Designing a minibinder against a helix and an open strand edge

An exposed strand edge offers backbone amides and carbonyls that need hydrogen-bond partners, while the nonpolar face of a helix needs shelter from water. This site on a Roadblock/LAMTOR2 domain-containing protein from Myxococcia puts the two side by side and rims them with charged residues, so a binder faces several kinds of chemistry in a small space. All structures and binding effects described here are computed, and none is measured.

The target sequence is: MELEEILQALCGRVPEAIAAVLCDFEGELVVSARGEAQLPEGAEESLFDHVPRARRLTIPEPEYLLRLAAAEPCAILRMFHESGARIGLGALREIEVRYASVDMLVRQLSHEYYVVLFLRRPSLMALARHGLRAAGLAIEPHLA

The starting minibinder, 63 residues long, is: MKTKYEQAKEVLDEALALGPADIIIRIDAQTIKAEAEVESDNPEIKRLMERFFKVLEERMKEQ

Modelled complex:
């Protein structure tokens, strides 16, 4: 199964999925898939203000959603990557960030790659976590 | 003088040097609260992660 197909299956299993992305440790997009849920109107205003308003989209591309991610989750990922790469451990498994109308779930696949799932709230978090973990297991063989 | 980022990173490095752990981080961006689920055989790792999040929360409030 191709990487994009795995991400699409993840989005299909979780009704509230806005998008799923596979990215490297620097946050660069490798592959993405769109879910059927849309980013709620106004979701960018208070929690994603590091992105210029003129560049915000009504139906955002997955790369755009990745750029909307709050600076603190990105800083945390960088800290763990820098520490894990130095000692050869991938200790961080998941980050969950709850915003007013969106949830962002991140799962580490290796010290170099992460899968990210964006969800419209309210969402079935247990289903989303399970789907994200299953997608991670399916993706890992492709990253060796 | 160390920044909050540098302080947080030092605590994280100390925690991860103690041995293997599986860590899940949960952040509520509206309340600026962070917590971790830490799975390890070494309780000091969990304690250091609690310190780590205290520093991170302070940094998030400064932002």

At the outset, the binder's first strand pairs with the target backbone from Ala91 to Arg98, and its two helices lie against the target helix bearing Met79 and Phe80. Each mutant is made from the working design, meaning the best binder so far, and is judged against it. Substitutions carry forward only when the mutant improves on that design.

Tyr5Arg/Gln63Glu is predicted to weaken binding greatly. Binder Tyr5, in the first helix, rests on target Met79 and hydrogen-bonds to Glu82, while the binder's terminal Gln63 only grazes target Glu72. The mutant cannot be placed reliably on the target. Arginine might seem a good partner for a glutamate, but it may be a poor replacement for a ring lying on methionine.

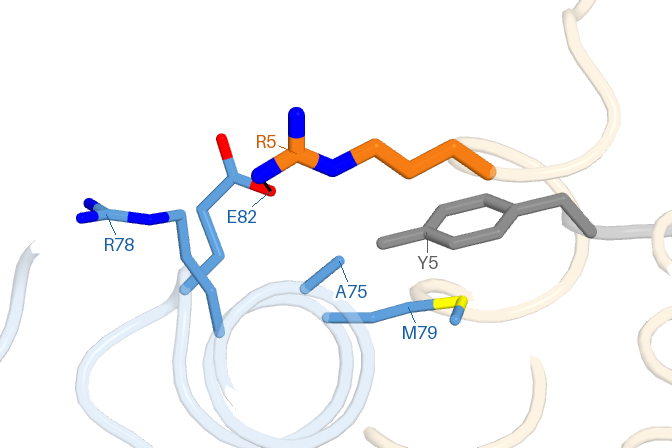
Tyr5Arg is shown with the old side chain in gray, the new one in orange, and target Ala75, Arg78, Met79 and Glu82 in blue. Dashes in these pictures mark polar contacts in a single prediction; only those that persist from model to model count as bonds in the text.

Tyr5Phe/Ile25Leu scores below the working design. Phenylalanine lacks the hydroxyl that reaches target Glu82, and leucine reshapes a central strand residue that contacts target Phe80, Leu92 and Ile95. No dependable model of the complex emerges, so either conservative change could be responsible.

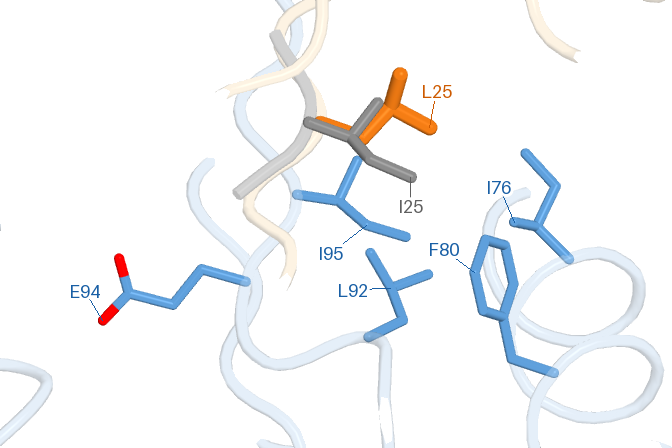
Ile25Leu is shown with target Ile76, Phe80, Leu92, Glu94 and Ile95.

Asp22Glu/Arg59Tyr is predicted to strengthen binding. At the start of the binder strand, the longer Glu22 keeps the salt bridge to target Arg93. In the second helix, position 59 trades a salt bridge with target Glu72 for tyrosine packing against Ala75, and binder Met49 also comes to touch target Phe80. Added nonpolar contact may explain the gain, though the substitutions cannot be credited separately. Both enter the working design.

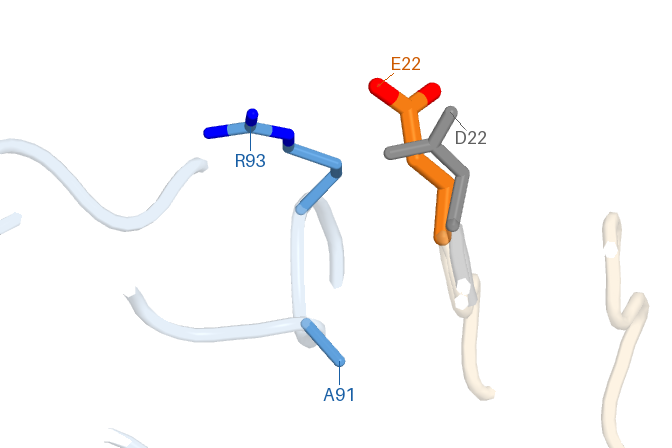
Asp22Glu is shown with target Ala91 and Arg93.

With Ala21Tyr/Ala29Tyr, in the loops flanking that strand, computed binding goes down sharply. Tyr21 only brushes the target, whereas Tyr29 keeps its backbone bond to target Arg98 and adds contacts with target His50 and Val97. Binder Leu16, Met49 and Tyr59, however, lose their respective contacts with target Ala91, Phe80 and Ala75, suggesting that the added bulk unsettles the helices.

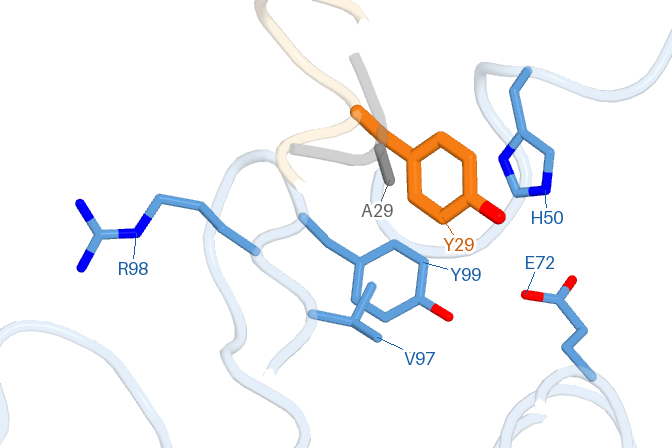
Ala29Tyr is shown with target His50, Glu72, Val97, Arg98 and Tyr99.

Ala17Ser/Ile32Lys is a poorer predicted binder. Ser17 sits more closely against target Ile87, and Lys32, on the second strand, forms a new salt bridge with target Asp49. These gains apparently fail to cover the costs, which include binder Lys9 losing its packing against target Glu82 and binder Tyr59 leaving target Ala75.

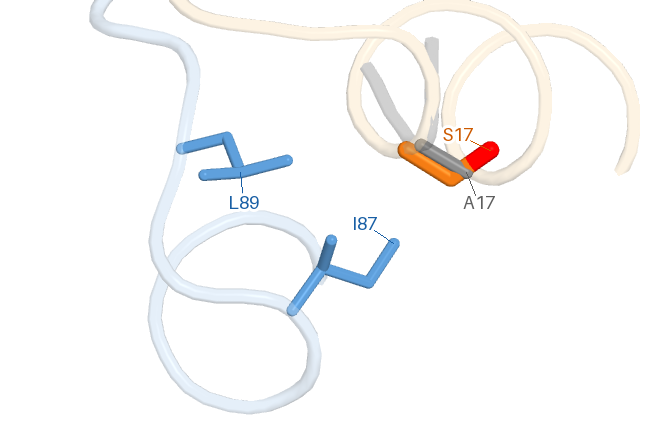
Ala17Ser is shown with target Ile87 and Leu89.

Ile32Lys/Asp41Pro is inferior by the score. Neither position holds a consistent target contact before or after, so the Lys32 salt bridge does not recur. Binder Leu56 and Tyr59 lose their packing against target Ile76 and Ala75, perhaps through an indirect effect on the binder's fold.

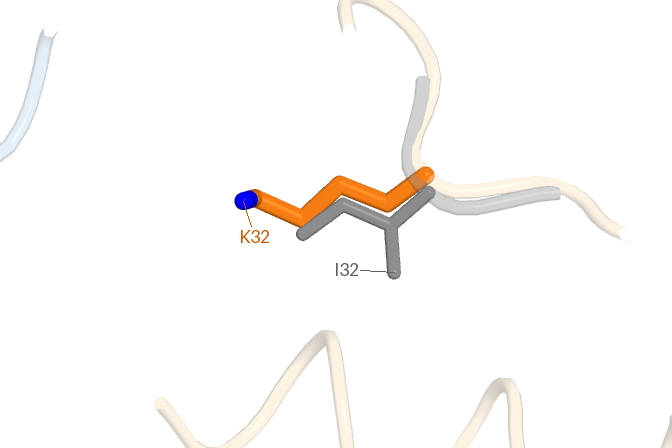
Ile32Lys is shown, with no target residue near enough to draw.

Asp13Thr/Ile23Leu scores far below the working design. Binder Asp13 hydrogen-bonds to target Ser83 and pairs with Arg86, whereas neutral threonine scarcely reaches Ser83 and cannot form the salt bridge. Leu23 retains the contacts of isoleucine, although binder Ile25 and Met49 lose some packing. The missing carboxylate is the most visible explanation, but it is not tested alone.

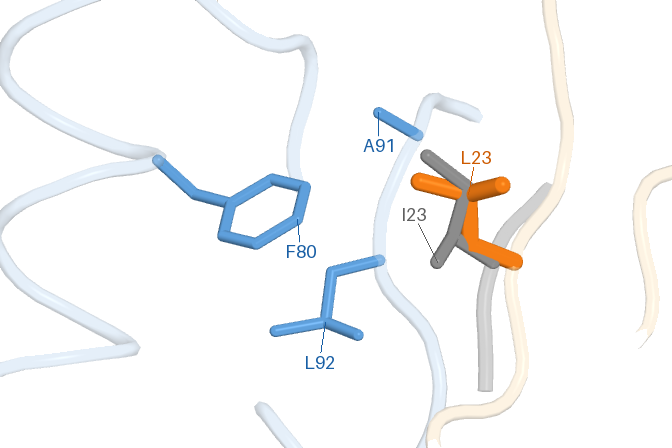
Ile23Leu is shown with target Phe80, Ala91 and Leu92.

Tyr5Phe/Ile27Val is a much poorer predicted binder. Phe5 still covers target Met79 but gives up the hydrogen bond to Glu82. Val27 keeps the backbone bonds to target Glu96 and Arg98 and the contact with Val97. Binder Lys9 and Tyr59 lose packing as well. Both mutants containing Phe5 fall short, which suggests, without proving, that the hydroxyl is useful.

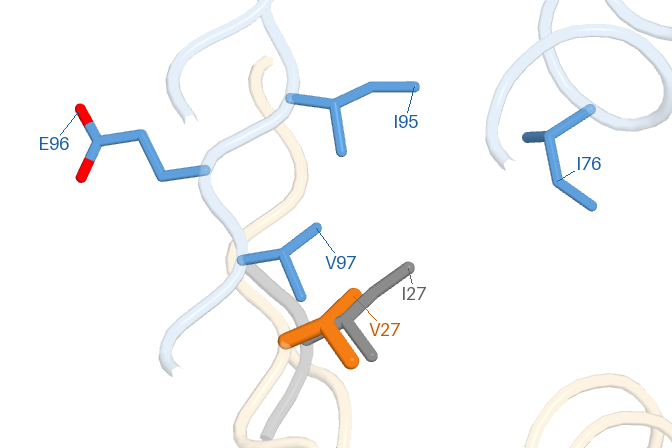
Ile27Val is shown with target Ile76, Ile95, Glu96 and Val97.

Ala8Ser/Phe52Gly sends computed binding steeply down. Binder Ala8 and Phe52 converge on target Met79 from different helices, and Phe52 also meets target Phe80. The mutant has no trustworthy bound arrangement. Glycine removes a whole ring and tends to destabilize helices, while serine brings a hydroxyl to a nonpolar patch, so both could hurt.

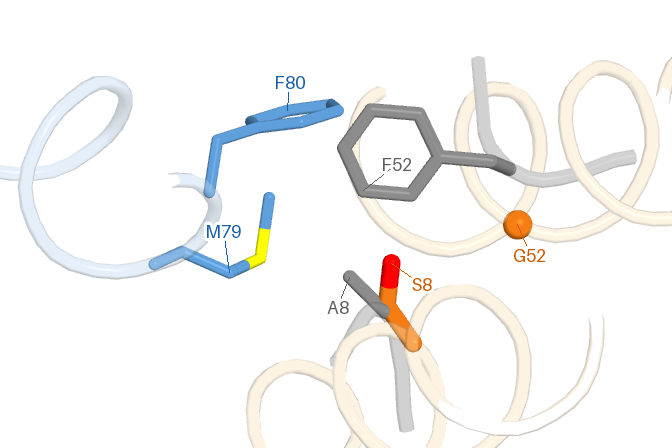
Phe52Gly and Ala8Ser are shown with target Met79 and Phe80.

Leu12Trp/Ile23Ser is far inferior by the score. Binder Leu12 fits among target Met79, Phe80 and Ser83, and binder Ile23 reaches the same Phe80 from the strand. The new complex is too uncertain to inspect, but tryptophan plausibly crowds one side of this cluster while serine leaves the other underfilled.

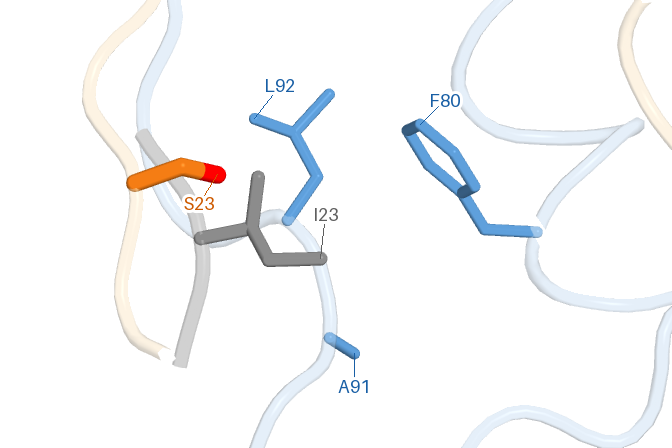
Ile23Ser is shown with target Phe80, Ala91 and Leu92.

Ile25Asn/Met60Leu is predicted to weaken binding severely. Binder Met60 only skims target Ile76, but binder Ile25 lies against target Phe80, Leu92 and Ile95 while its backbone pairs with Glu94 and Glu96. With no reliable placement for the mutant, I can only suspect the asparagine, which is polar and a poorer strand former.

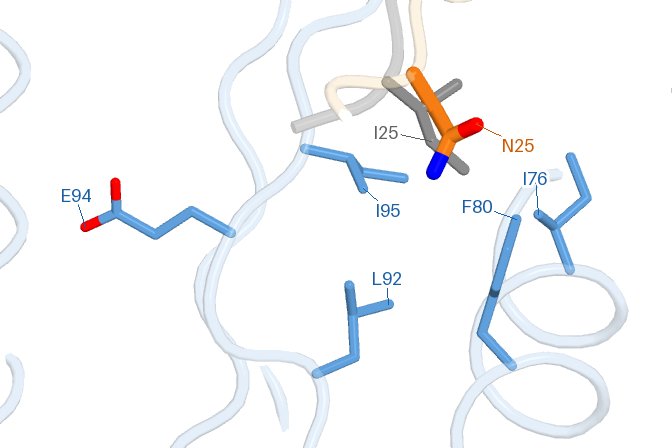
Ile25Asn is shown with target Ile76, Phe80, Leu92, Glu94 and Ile95.

With Val11Ile/Phe53Ala, computed binding goes up sharply. Neither helical position makes a lasting target contact, before or after. Binder Ile24 gains packing against target Arg93 and Glu96, while binder Ile23 and Ile25 release target Leu92 and binder Met49 leaves target Phe80. These shifts do not readily explain so large a gain, and repacking within the binder is one possibility. The working design takes on both substitutions.

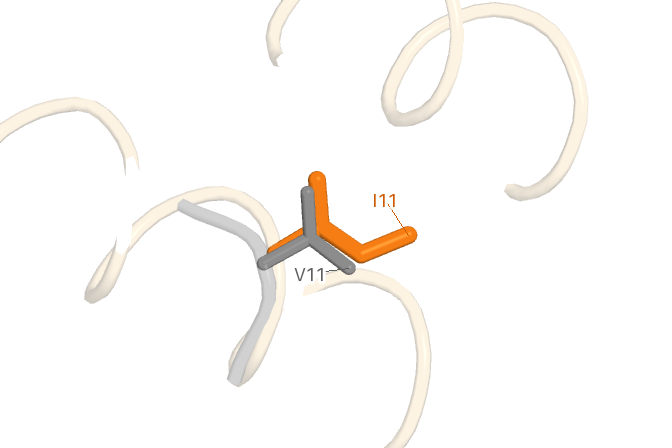
Val11Ile is shown, with no target residue close enough to include.

Ala21Met/Ile23Tyr scores far below this new working design. Met21 remains at the fringe. Tyr23 still meets target Phe80, but its backbone bonds move from target Ala91 and Arg93 to Leu92 and Glu94, and binder Leu16 loses target Ala91. The larger ring seems to fit only by disturbing the strand pairing.

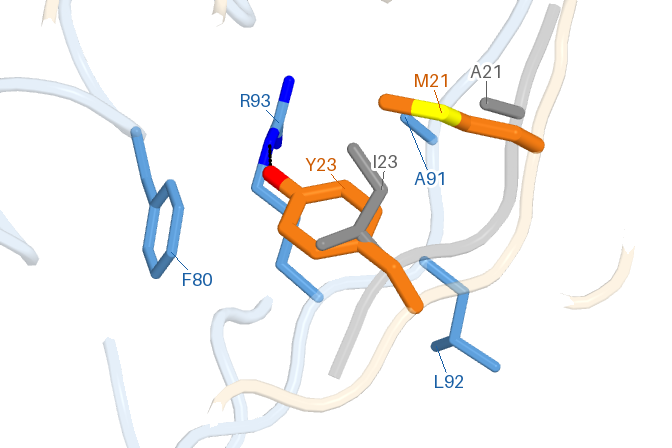
Ile23Tyr and Ala21Met are shown with target Phe80, Ala91, Leu92 and Arg93.

Leu16Tyr/Pro20Ile is predicted to weaken binding. Tyr16 spreads beyond target Ala91 onto Ser83, Gly84 and Ile87, and binder Ile20 newly reaches Ala91. Other contacts form too, but binder Leu12 loses target Ser83 and binder Ile24 loses target Glu96. The contacts give no clear reason for the decline, though removing proline may loosen the loop.

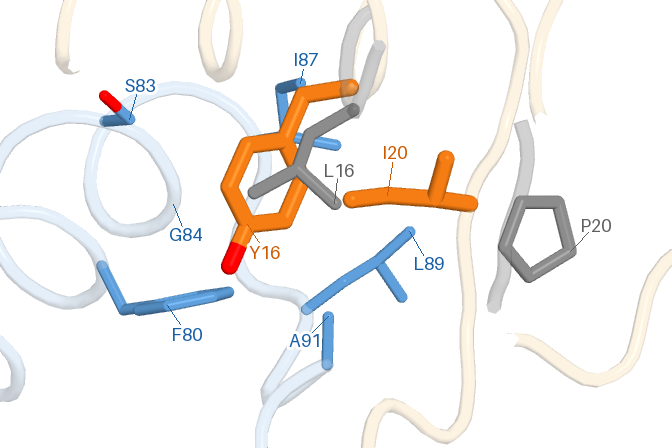
Leu16Tyr and Pro20Ile are shown with target Phe80, Ser83, Gly84, Ile87, Leu89 and Ala91.

Leu12Asn/Ala21Gln is a far poorer predicted binder. Gln21 hardly engages the target, and Asn12 keeps target Phe80 but loses Met79 and Ser83. Amid wider rearrangement, binder Ala8 also leaves Met79 and the salt bridge from binder Glu22 to target Arg93 breaks. An amide probably cannot replace leucine on this nonpolar surface.

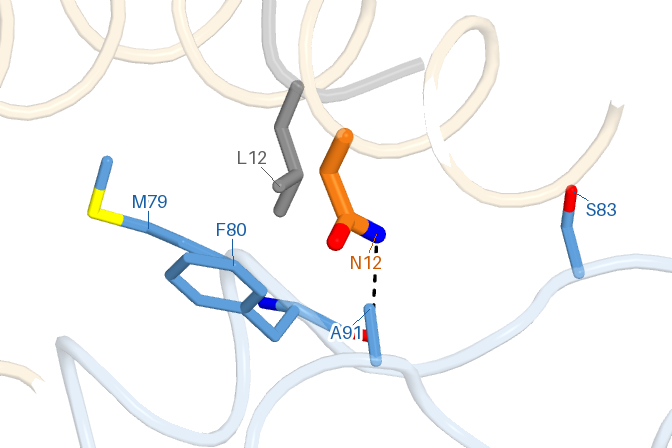
Leu12Asn is shown with target Met79, Phe80, Ser83 and Ala91.

For Leu12His/Asp28Asn, computed binding falls a long way. Binder Asp28 has only a glancing contact with target Arg98, so suspicion falls on position 12, although the mutant yields no credible complex. Tryptophan, asparagine and histidine there all accompany large losses, consistent with a need for both the size and the nonpolar character of leucine.

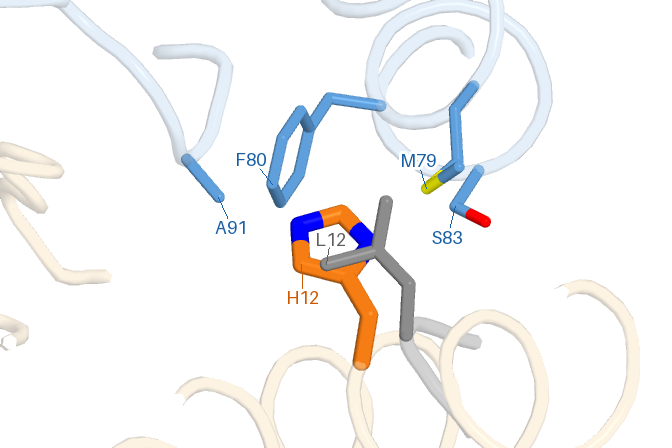
Leu12His is shown with target Met79, Phe80, Ser83 and Ala91.

Ala8Tyr/Gln30Val is greatly inferior by the score. Tyr8 still touches target Met79. Val30 adds contact with target Tyr99 but cannot make glutamine's hydrogen bond to the Ala100 backbone. Binder Lys9 and Ile24 lose packing while Ile23 and Met49 gain some. Crowding at position 8, the lost bond, or both could be the cause.

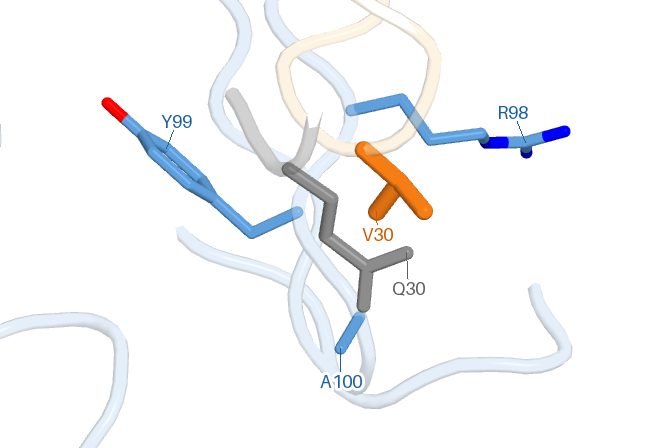
Gln30Val is shown with target Arg98, Tyr99 and Ala100.

Glu22Arg/Leu56Gln is predicted to weaken binding greatly. The charge reversal replaces the salt bridge to target Arg93 with a marginal contact between like charges, and polar Gln56 abandons leucine's packing against target Ile76. Binder Ile24 and Ile25 also shed contacts. Each substitution removes a chemical match, so both may contribute.

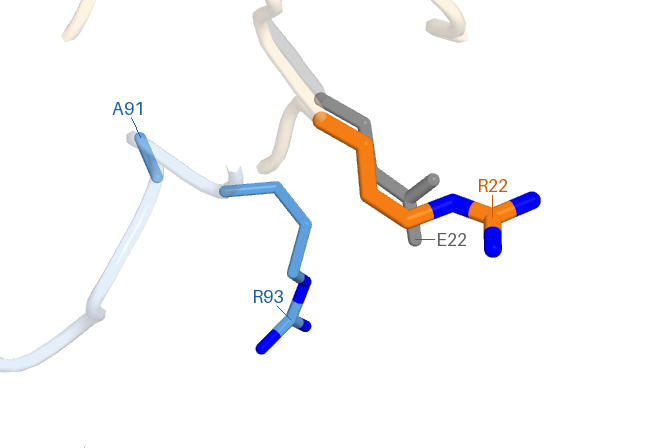
Glu22Arg is shown with target Ala91 and Arg93.

Ile23Val/Glu37Ser scores about level with the working design. Valine, branched at the beta carbon like isoleucine, preserves the contact with target Phe80 and the backbone bonds to Ala91 and Arg93. Binder position 37 has no regular target partner in either form. The substitutions appear tolerated but are not kept.

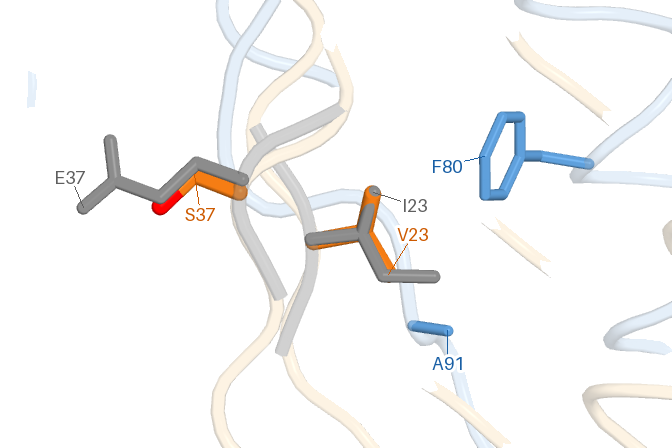
Ile23Val and Glu37Ser are shown with target Phe80 and Ala91.

The best design overall is Val11Ile/Asp22Glu/Phe53Ala/Arg59Tyr, a far better predicted binder than the start, with a confidently modelled interface. Its sequence is: MKTKYEQAKEILDEALALGPAEIIIRIDAQTIKAEAEVESDNPEIKRLMERFAKVLEEYMKEQ

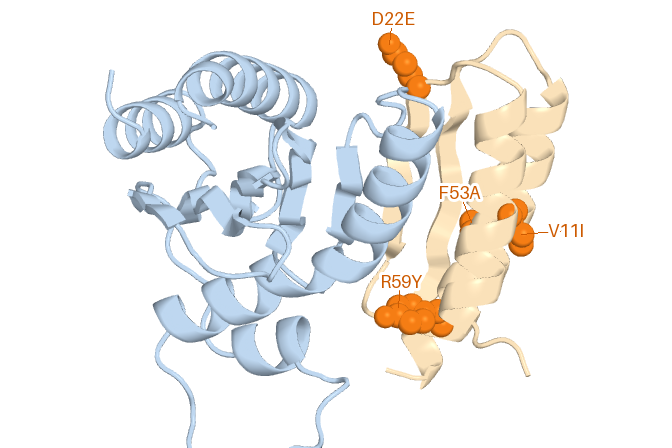
The whole final complex is shown with the target in pale blue, the binder in pale orange and the side chains that differ from the start as orange spheres.

The predictions favor a binder that pairs its backbone with the target's strand edge through positions 23, 25, 27 and 29. Beta-branched nonpolar side chains suit this strand, with isoleucine or valine at 23 and isoleucine the best-supported choice at 25 and 27. Beside it, a small Ala8, an aliphatic Leu12 and aromatic Tyr5 and Phe52 cover the patch formed by target Met79 and Phe80, while binder Leu56 and Tyr59 extend the packing to target Ile76 and Ala75. Away from direct contact, binder Ile11 and Ala53 are favored as a pair.

At the rim, the predictions favor acids at binder positions 13 and 22 facing target Arg86 and Arg93, and a hydrogen-bonding side chain at binder position 30 for the backbone of target Ala100. Because the substitutions come in pairs, each single-position preference is an inference. Taken together, the computed results argue against polar residues in the nonpolar cluster, a positive charge opposite target Arg93, and new bulky rings at binder positions 8, 12, 16 and 23 or in the loops flanking the strand, even where those rings add contacts.